Designing an antibody against the HscB J domain

The surface this antibody covers is mostly helical, with leucine and phenylalanine side chains lying among glutamines and charged residues. It belongs to the J domain of the co-chaperone HscB from Xenorhabdus nematophila.

The target sequence is: DYFTLFGLPARYALDRELLATRYQELQRQFHPDRFANQPEREKTLALQQATTINTGYQTLKHPLKRAEYMLSQ

The starting Fv, our first working design, is: VH: QVQLVQSGAEVKKPGASVKVSCKAFGYTRTSAFAHWVRQAPGQGLEWVGWIYLVSGLTRYAQKFQGRVTMTRDTSISTAYMELSRLRSDDTAVYYCARTDIGLRLALDSWGQGTMVTVSS VL: DIQMTQSPSSVSASVGDRVTIACQASQYIKNDLNWYQQRPGKAPQLLIYAASKLQSGVPSRFSGSGSGTDFTLTINSLQPEDFATYYCQQDYNSPYTFGGGTKLEIK

In silico complex, binder last:
Amino acid sequence: DYFTLFGLPARYALDRELLATRYQELQRQFHPDRFANQPEREKTLALQQATTINTGYQTLKHPLKRAEYMLSQ
Amino acid sequence: QVQLVQSGAEVKKPGASVKVSCKAFGYTRTSAFAHWVRQAPGQGLEWVGWIYLVSGLTRYAQKFQGRVTMTRDTSISTAYMELSRLRSDDTAVYYCARTDIGLRLALDSWGQGTMVTVSS
Amino acid sequence: DIQMTQSPSSVSASVGDRVTIACQASQYIKNDLNWYQQRPGKAPQLLIYAASKLQSGVPSRFSGSGSGTDFTLTINSLQPEDFATYYCQQDYNSPYTFGGGTKLEIK
């Protein structure tokens, strides 16, 4: 789930600064430029991972989206 | 504090494969990278690759592409590195190391190393 | 590949001395540089990440500086337990290459 992805406790109350920091570090590792010389399979998987990270961040960053996500679990 | 414990020393002949394991004990975060770094006797450190423990996505140094496979089994907190078509210049201590989220790709925890000797 | 050049390859110093080790990258790497200490027969240990950030549990006599291509590890007031080989490593772009090492010998 998105809390596990960012290494955060599965709680509504979260540290937004820590979330932002962890998002930035993950995005650095999966940015498409870093896989330009990799096989096509790895490029596709890296793009999928980057997309998941972005969606997870936007979901946990916003209080209402976070709450809706936690209820859907 | 995470502790990394690696499998024991291996002696192999040229052309064989070796699979080294690295088990994590203590507090671990699932959003982490497991790396493998080797050190030939009397030599410096050489990065082999990483596996992202959340998804299993791998990245290998180009010189190992095609000969190395990194996997993990999250149910037992263990990462693996398999190196195939061994040759004598693969003789080295192989370290597993981890990067926890927040440390970029710095190697903040290291296993004790596994000596792999390739000789005819 | 990004080549990491350390200098000197070895240094001999006395307890209490200030020691400086240099690391140069063959291209711009921002501050994406890590320093490790490896004692004989042991695995490396992280000292510094992001060029200047001290890892938890590392004594404050260790410090790192630099950005771009030129980086320095400084050990103030050298202690007997600092006898080791020191490696820099860039984590800017794969493969994440290490410098050749600097062996610190205590007189």
């Amino acid at each position: 789930d998105y809390f596990t992805l960012f290494g955060l406790p599965a709680r509504y109350a979260l540290d937004r600064e820590l979330l932002a920091t962890r998002y930035q570090e993950l995005q650095r590792q999966f940015h498409p430029d870093r896989f330009a010389n990799q096989p096509e399979r790895e490029k596709t998987l890296a793009l999928q991972q980057a997309t998941t990270i972005n969606t997870g961040y936007q979901t946990l960053k916003h209080p209402l989206k976070r709450a809706e996500y936690m209820l859907s679990q | 504090q995470v502790q990394l414990v690696q499998s024991g020393a291996e002696v192999k002949k040229p052309g064989a494969s070796v699979k080294v394991s690295c088990k994590a004990f203590g507090y671990t975060r699932t959003s982490a990278f497991a790396h493998w770094v080797r050190q030939a006797p009397g030599q410096g450190l050489e990065w082999v690759g990483w596996i992202y423990l959340v998804s299993g996505l791998t990245r290998y140094a180009q010189k190992f592409q095609g000969r190395v496979t990194m996997t993990r089994d999250t149910s037992i907190s263990t990462a693996y590195m398999e190196l195939s078509r061994l040759r004598s210049d693969d003789t080295a201590v192989y370290y597993c190391a981890r990067t926890d989220i927040g440390l970029r790709l710095a190697l903040d925890s290291w296993g004790q190393g596994t000596m792999v000797t390739v000789s005819s | 590949d990004i080549q990491m050049t350390q200098s000197p390859s070895s240094v001999s110093a006395s307890v209490g001395d200030r020691v400086t080790i240099a690391c140069q990258a063959s291209q711009y790497i921002k501050n994406d540089l890590n320093w490790y200490q490896q004692r004989p027969g042991k695995a490396p240990q992280l000292l510094i990440y992001a060029a200047s950030k001290l890892q938890s549990g590392v004594p404050s006599r260790f410090s790192g500086s630099g950005s771009g291509t030129d980086f320095t590890l400084t050990i103030n007031s050298l202690q007997p337990e600092d006898f080791a080989t020191y490696y820099c490593q860039q984590d800017y772009n794969s493969p994440y290459t290490f410098g050749g090492g600097t062996k610190l010998e205590i007189k």

Numbering runs sequentially along each chain. Antibody residues carry a VH or VL label, and all others belong to the target. Every structure and binding effect here is predicted by computer, and none is measured in a laboratory.

What happens with VH S31T/Y52W, in CDR-H1 and CDR-H2? Result: predicted binding is greatly reduced. In the working design, VH S31 hydrogen-bonds to the backbone of target L5, and VH Y52 rests against L26, F30 and Q49. The mutant cannot be placed reliably. Both side chains grow, so crowding is possible, but neither mutation can be singled out.

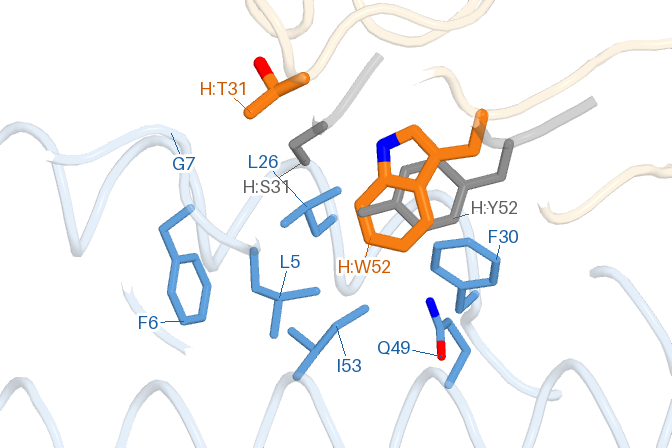
VH S31T/Y52W near target L5, L26, F30 and Q49, with old side chains gray, new ones orange and target residues blue. Each close-up shows one of several predicted models, with close polar atoms joined by dashes; the description keeps to bonds found in a majority of the models.

How about phenylalanine at both positions, VH S31F/Y52F? Result: the mutant ranks worse. VH F31 trades the backbone hydrogen bond for contact with L5, F6, G7, R22 and L26, while VH F52 keeps the tyrosine's partners. VH I101 loses F6. The added packing may not repay these losses.

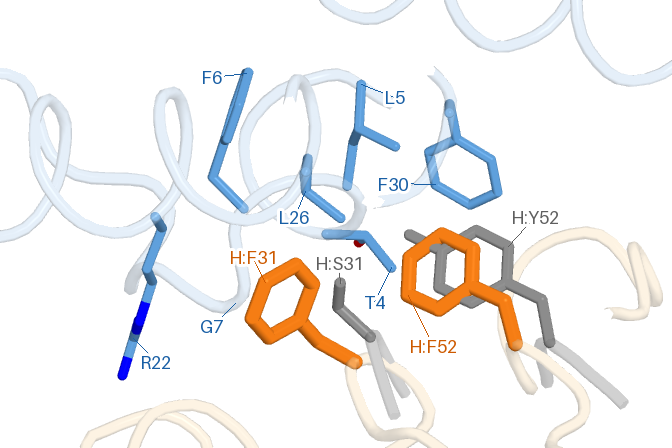
VH S31F/Y52F beside target L5, F6, R22, L26 and F30.

What does VH R29D/I101Y do? Result: it scores far below the working design. VH R29 sits near the similarly charged R22, and VH I101, in CDR-H3, meets F6, R22 and L26. Reversing the charge looks attractive, yet no dependable binding arrangement emerges, leaving the cause open.

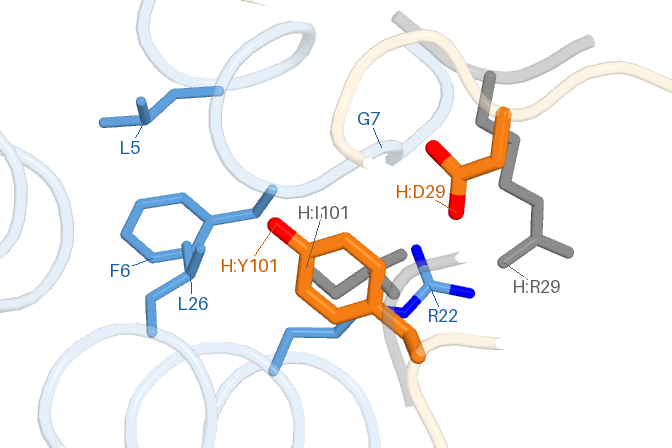
VH R29D/I101Y with target F6, R22 and L26.

And VH S31F/S55D? Result: the pair is predicted to be very harmful. It replaces the serines that hydrogen-bond to the L5 backbone and to Q49. The modelled complex is too uncertain to show what their replacements do.

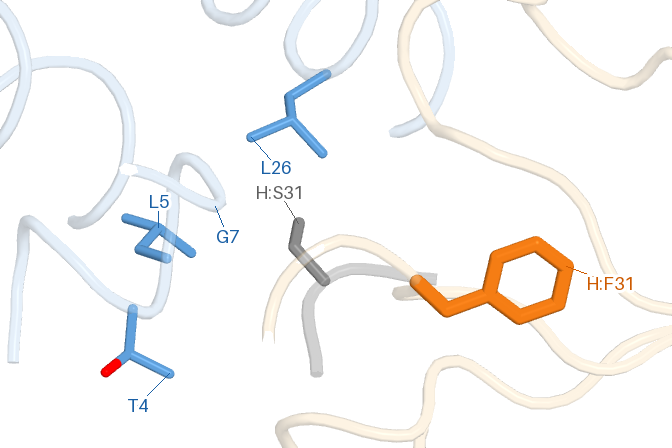
VH S31F, overlaid on the working design's pose, near target T4, L5, G7 and L26.

Where does VH Y52F/L57I land? Result: it ranks better and becomes the working design. VH F52 retains L26, F30 and Q49 and adds L5. VH I57 keeps F30, F35 and L45, exchanging E42 and A46 for Q49, while VH W50 gains F30. Dropping a hydroxyl and moving a branch may together fit this largely nonpolar patch more closely.

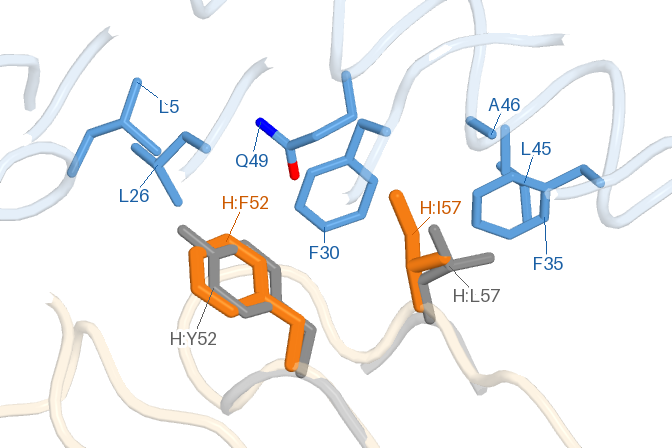
VH Y52F/L57I among target L5, L26, F30, F35, L45 and Q49.

What would you expect from VH R29Y/F33L? Result: predicted binding is sharply reduced. VH Y29 removes the charge beside R22 but only grazes that residue. VH L33 keeps Q29 and loses F30, and the backbone hydrogen bond from VH G102 to E25 disappears. These losses plausibly outweigh any relief from repulsion.

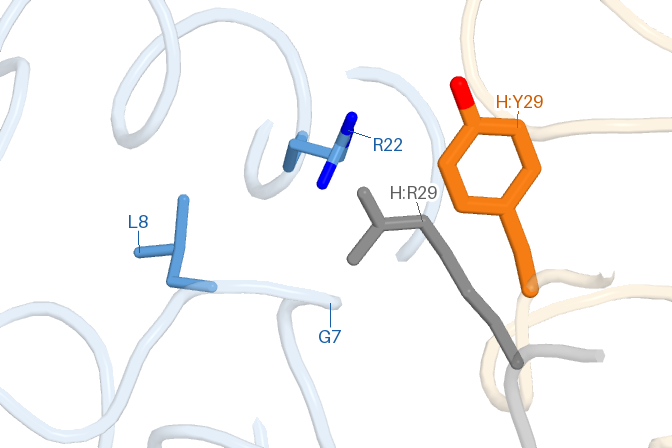
VH R29Y near target G7, L8 and R22.

How does VH L105N fare in CDR-H3? Result: predicted binding is essentially unchanged, and the leucine stays. It lies against Q29, which asparagine hardly reaches, suggesting that this contact contributes little.

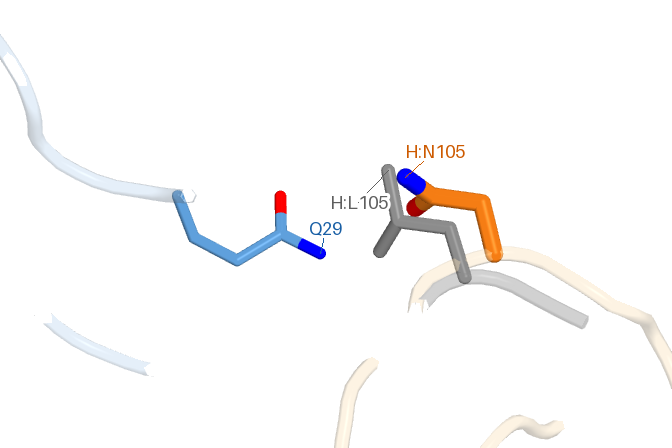
VH L105N beside target Q29.

What about the light chain, with VL K30W/Y96H? Result: the pair is expected to reduce affinity. Neither residue at VL 30 holds a steady target contact, and VL H96 loses the tyrosine's faint touch on Q29 and R34. Meanwhile VH R59 gains F35 and Q38, so the contacts offer no clear explanation.

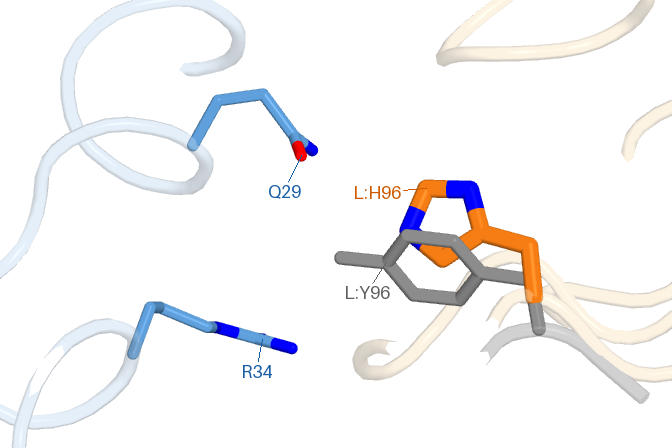
VL Y96H with target Q29 and R34.

What follows from VH R59L/I101L? Result: predicted binding is improved, and both mutations are carried forward. VH R59 hydrogen-bonds to the R34 backbone but also brings positive charges together. VH L59 instead nestles against F35 and Q38, while VH L101 keeps the isoleucine's R22 and L26 contacts. Swapping repulsion for packing could explain the gain, though neither mutation is tested alone.

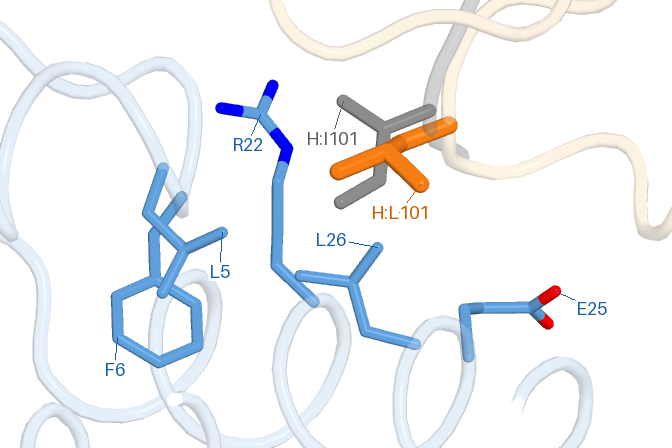
VH I101L near target F6, R22, E25 and L26.

How does VH I57N combine with VL D32G? Result: the mutant ranks far worse. It gives up the isoleucine contacting F30, L45 and Q49 and the aspartate forming a salt bridge with R28. With no trustworthy placement on the target, either loss could be responsible.

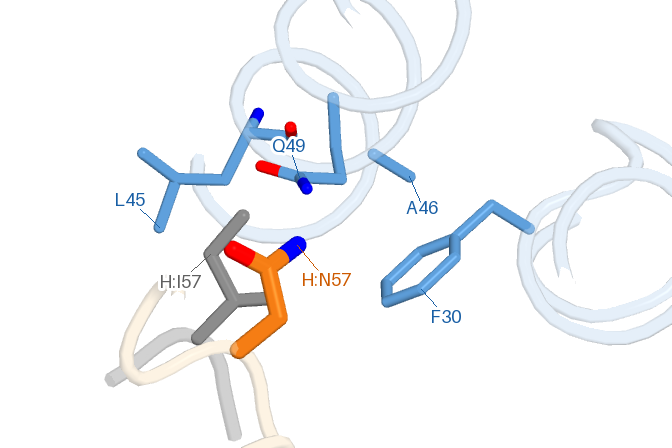
VH I57N beside target F30, L45, A46 and Q49.

What comes of VH L59F/L101N? Result: it is predicted to be harmful. VH F59 keeps F35 and trades Q38 for E42 and A46. VH N101 lets go of R22 and L26 and merely brushes E25. Other residues gain contact with T4 and R34, and VH R104 no longer lies near the positive R28, but the lost nonpolar packing at VH 101 may matter more.

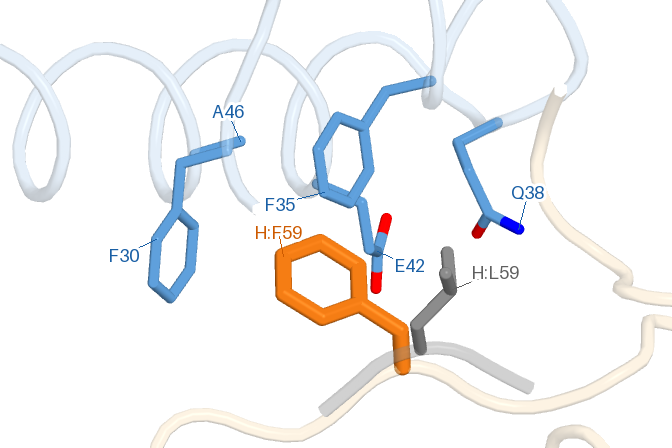
VH L59F among target F35, Q38, E42 and A46.

What is the effect of VH D100S? Result: it scores above the working design and replaces it. Neither side chain touches the target steadily. Elsewhere, VH R29 gains L8 and P9, VH L101 gains F6, and VH S31 loses its hydrogen bond to L5. The benefit seems indirect, perhaps through a change in how the loops settle.

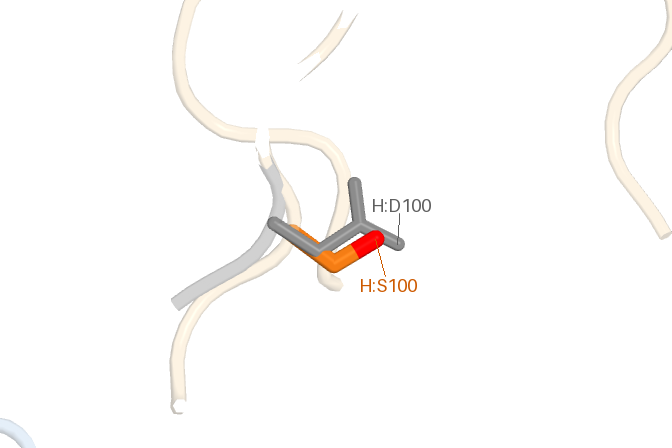
VH D100S, with no target residue near enough to draw.

Now what about VL Y92R? Result: it is predicted to be harmless but offers no gain, and is not adopted. The hydrogen bond to R34 comes from the antibody's backbone and survives, which may explain why such a different side chain is tolerated.

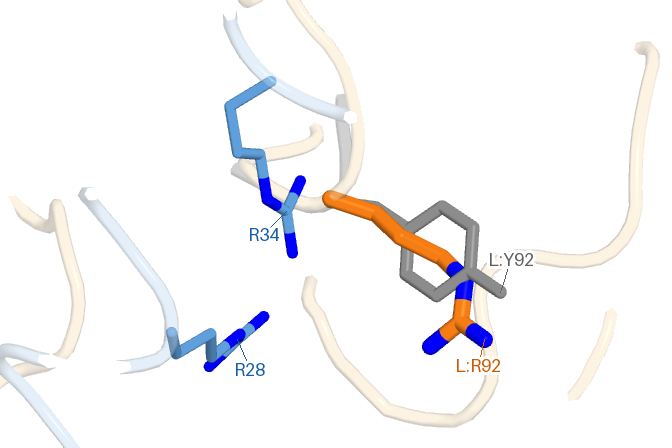
VL Y92R near target R28 and R34.

How does VH R29W/V54T compare? Result: it scores below the working design. VH R29 lies along G7, L8 and P9, whereas tryptophan finds no lasting contact. Threonine at VH 54 retains only a trace of the valine's contact with L5. Both mutations appear to loosen the modelled hold on the target's N-terminal stretch.

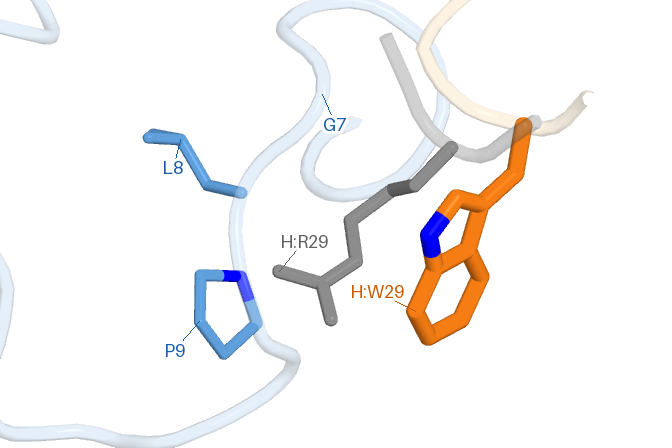
VH R29W beside target G7, L8 and P9.

What happens with VH F52N? Result: it is expected to reduce affinity greatly. The phenylalanine sits among L5, L26, F30 and Q49, and the mutant yields no convincing complex. A small polar amide probably cannot fill the ring's nonpolar space.

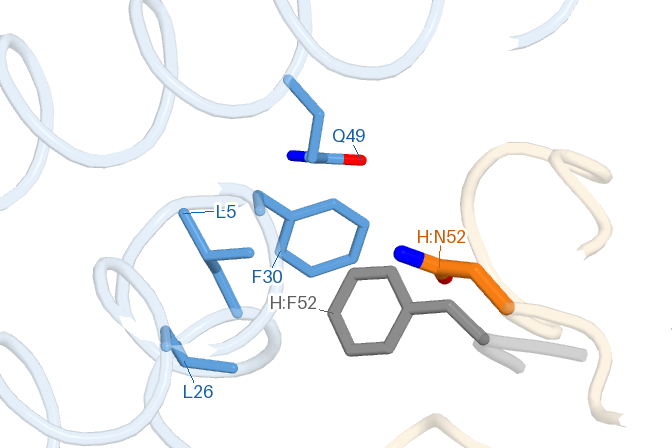
VH F52N, overlaid on the working design's pose, with target L5, L26, F30 and Q49.

And VH S55D by itself? Result: predicted binding is strongly reduced. Aspartate preserves the hydrogen bond to Q49, although VL N93 loses its bond to R34. The contacts hardly account for so large a drop; partly burying a charge may be the cost.

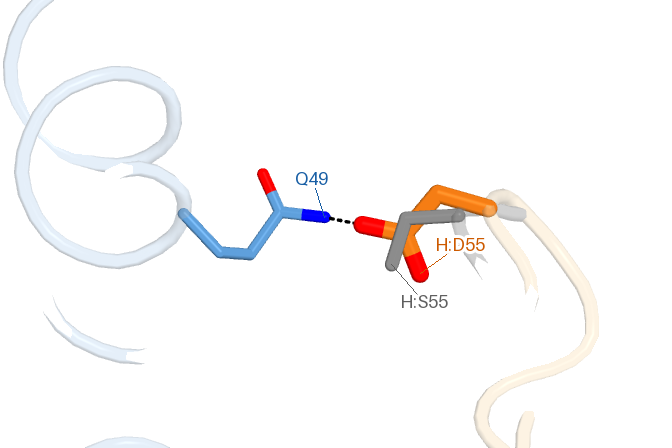
VH S55D next to target Q49.

Where does VH S55Y with VL N93H stand? Result: it ranks far worse. VH Y55 leans on L5 and Q49 without the serine's hydrogen bond. VL H93 gives up the bond to R34 and only skims D33 and R34. A new hydrogen bond from VL Y96 to R34 apparently does not compensate.

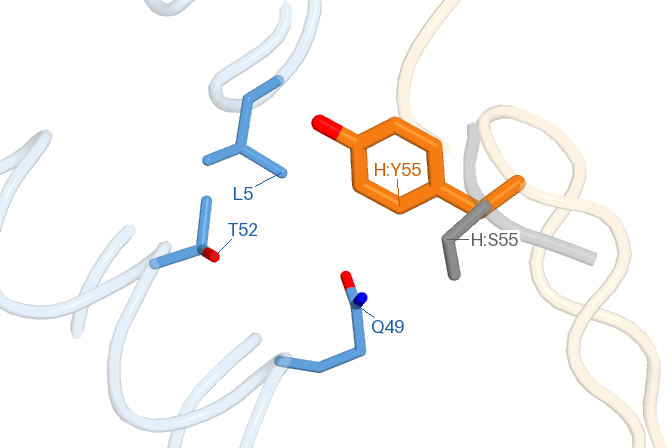
VH S55Y near target L5, Q49 and T52.

The best design carries VH Y52F/L57I/R59L/D100S/I101L and ranks far better than the start, with a confidently predicted interface. Its sequence is: VH: QVQLVQSGAEVKKPGASVKVSCKAFGYTRTSAFAHWVRQAPGQGLEWVGWIFLVSGITLYAQKFQGRVTMTRDTSISTAYMELSRLRSDDTAVYYCARTSLGLRLALDSWGQGTMVTVSS VL: DIQMTQSPSSVSASVGDRVTIACQASQYIKNDLNWYQQRPGKAPQLLIYAASKLQSGVPSRFSGSGSGTDFTLTINSLQPEDFATYYCQQDYNSPYTFGGGTKLEIK

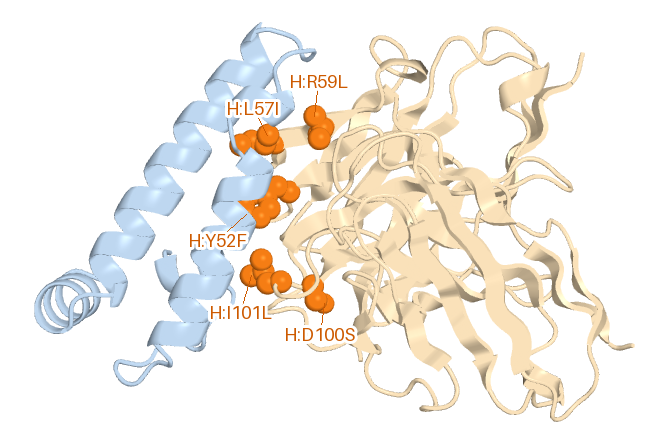
The final complex, with the target pale blue, the antibody pale orange and the mutated side chains as orange spheres.

So what does this target want? The predictions favor a nonpolar heavy-chain surface over L5, F6, L26, F30 and F35. VH F33, W50 and F52 supply aromatic rings, and VH V54, I57, L59 and L101 supply aliphatic packing. The evidence is most direct for the ring at VH 52, since most other mutations here come in pairs.

Around that core, the predictions favor small, neutral serines at VH 55, bonding to Q49, and at VH 100, away from direct contact. The best design also keeps VH R29 along the G7 to P9 loop, VL D32 paired with R28, and VL N93 bonded to R34. VH 105 and VL 92 tolerate the replacements tried. The predictions argue against aspartate at VH 55, asparagine at the core's packing positions, and adding aromatic bulk simply to touch more of the target.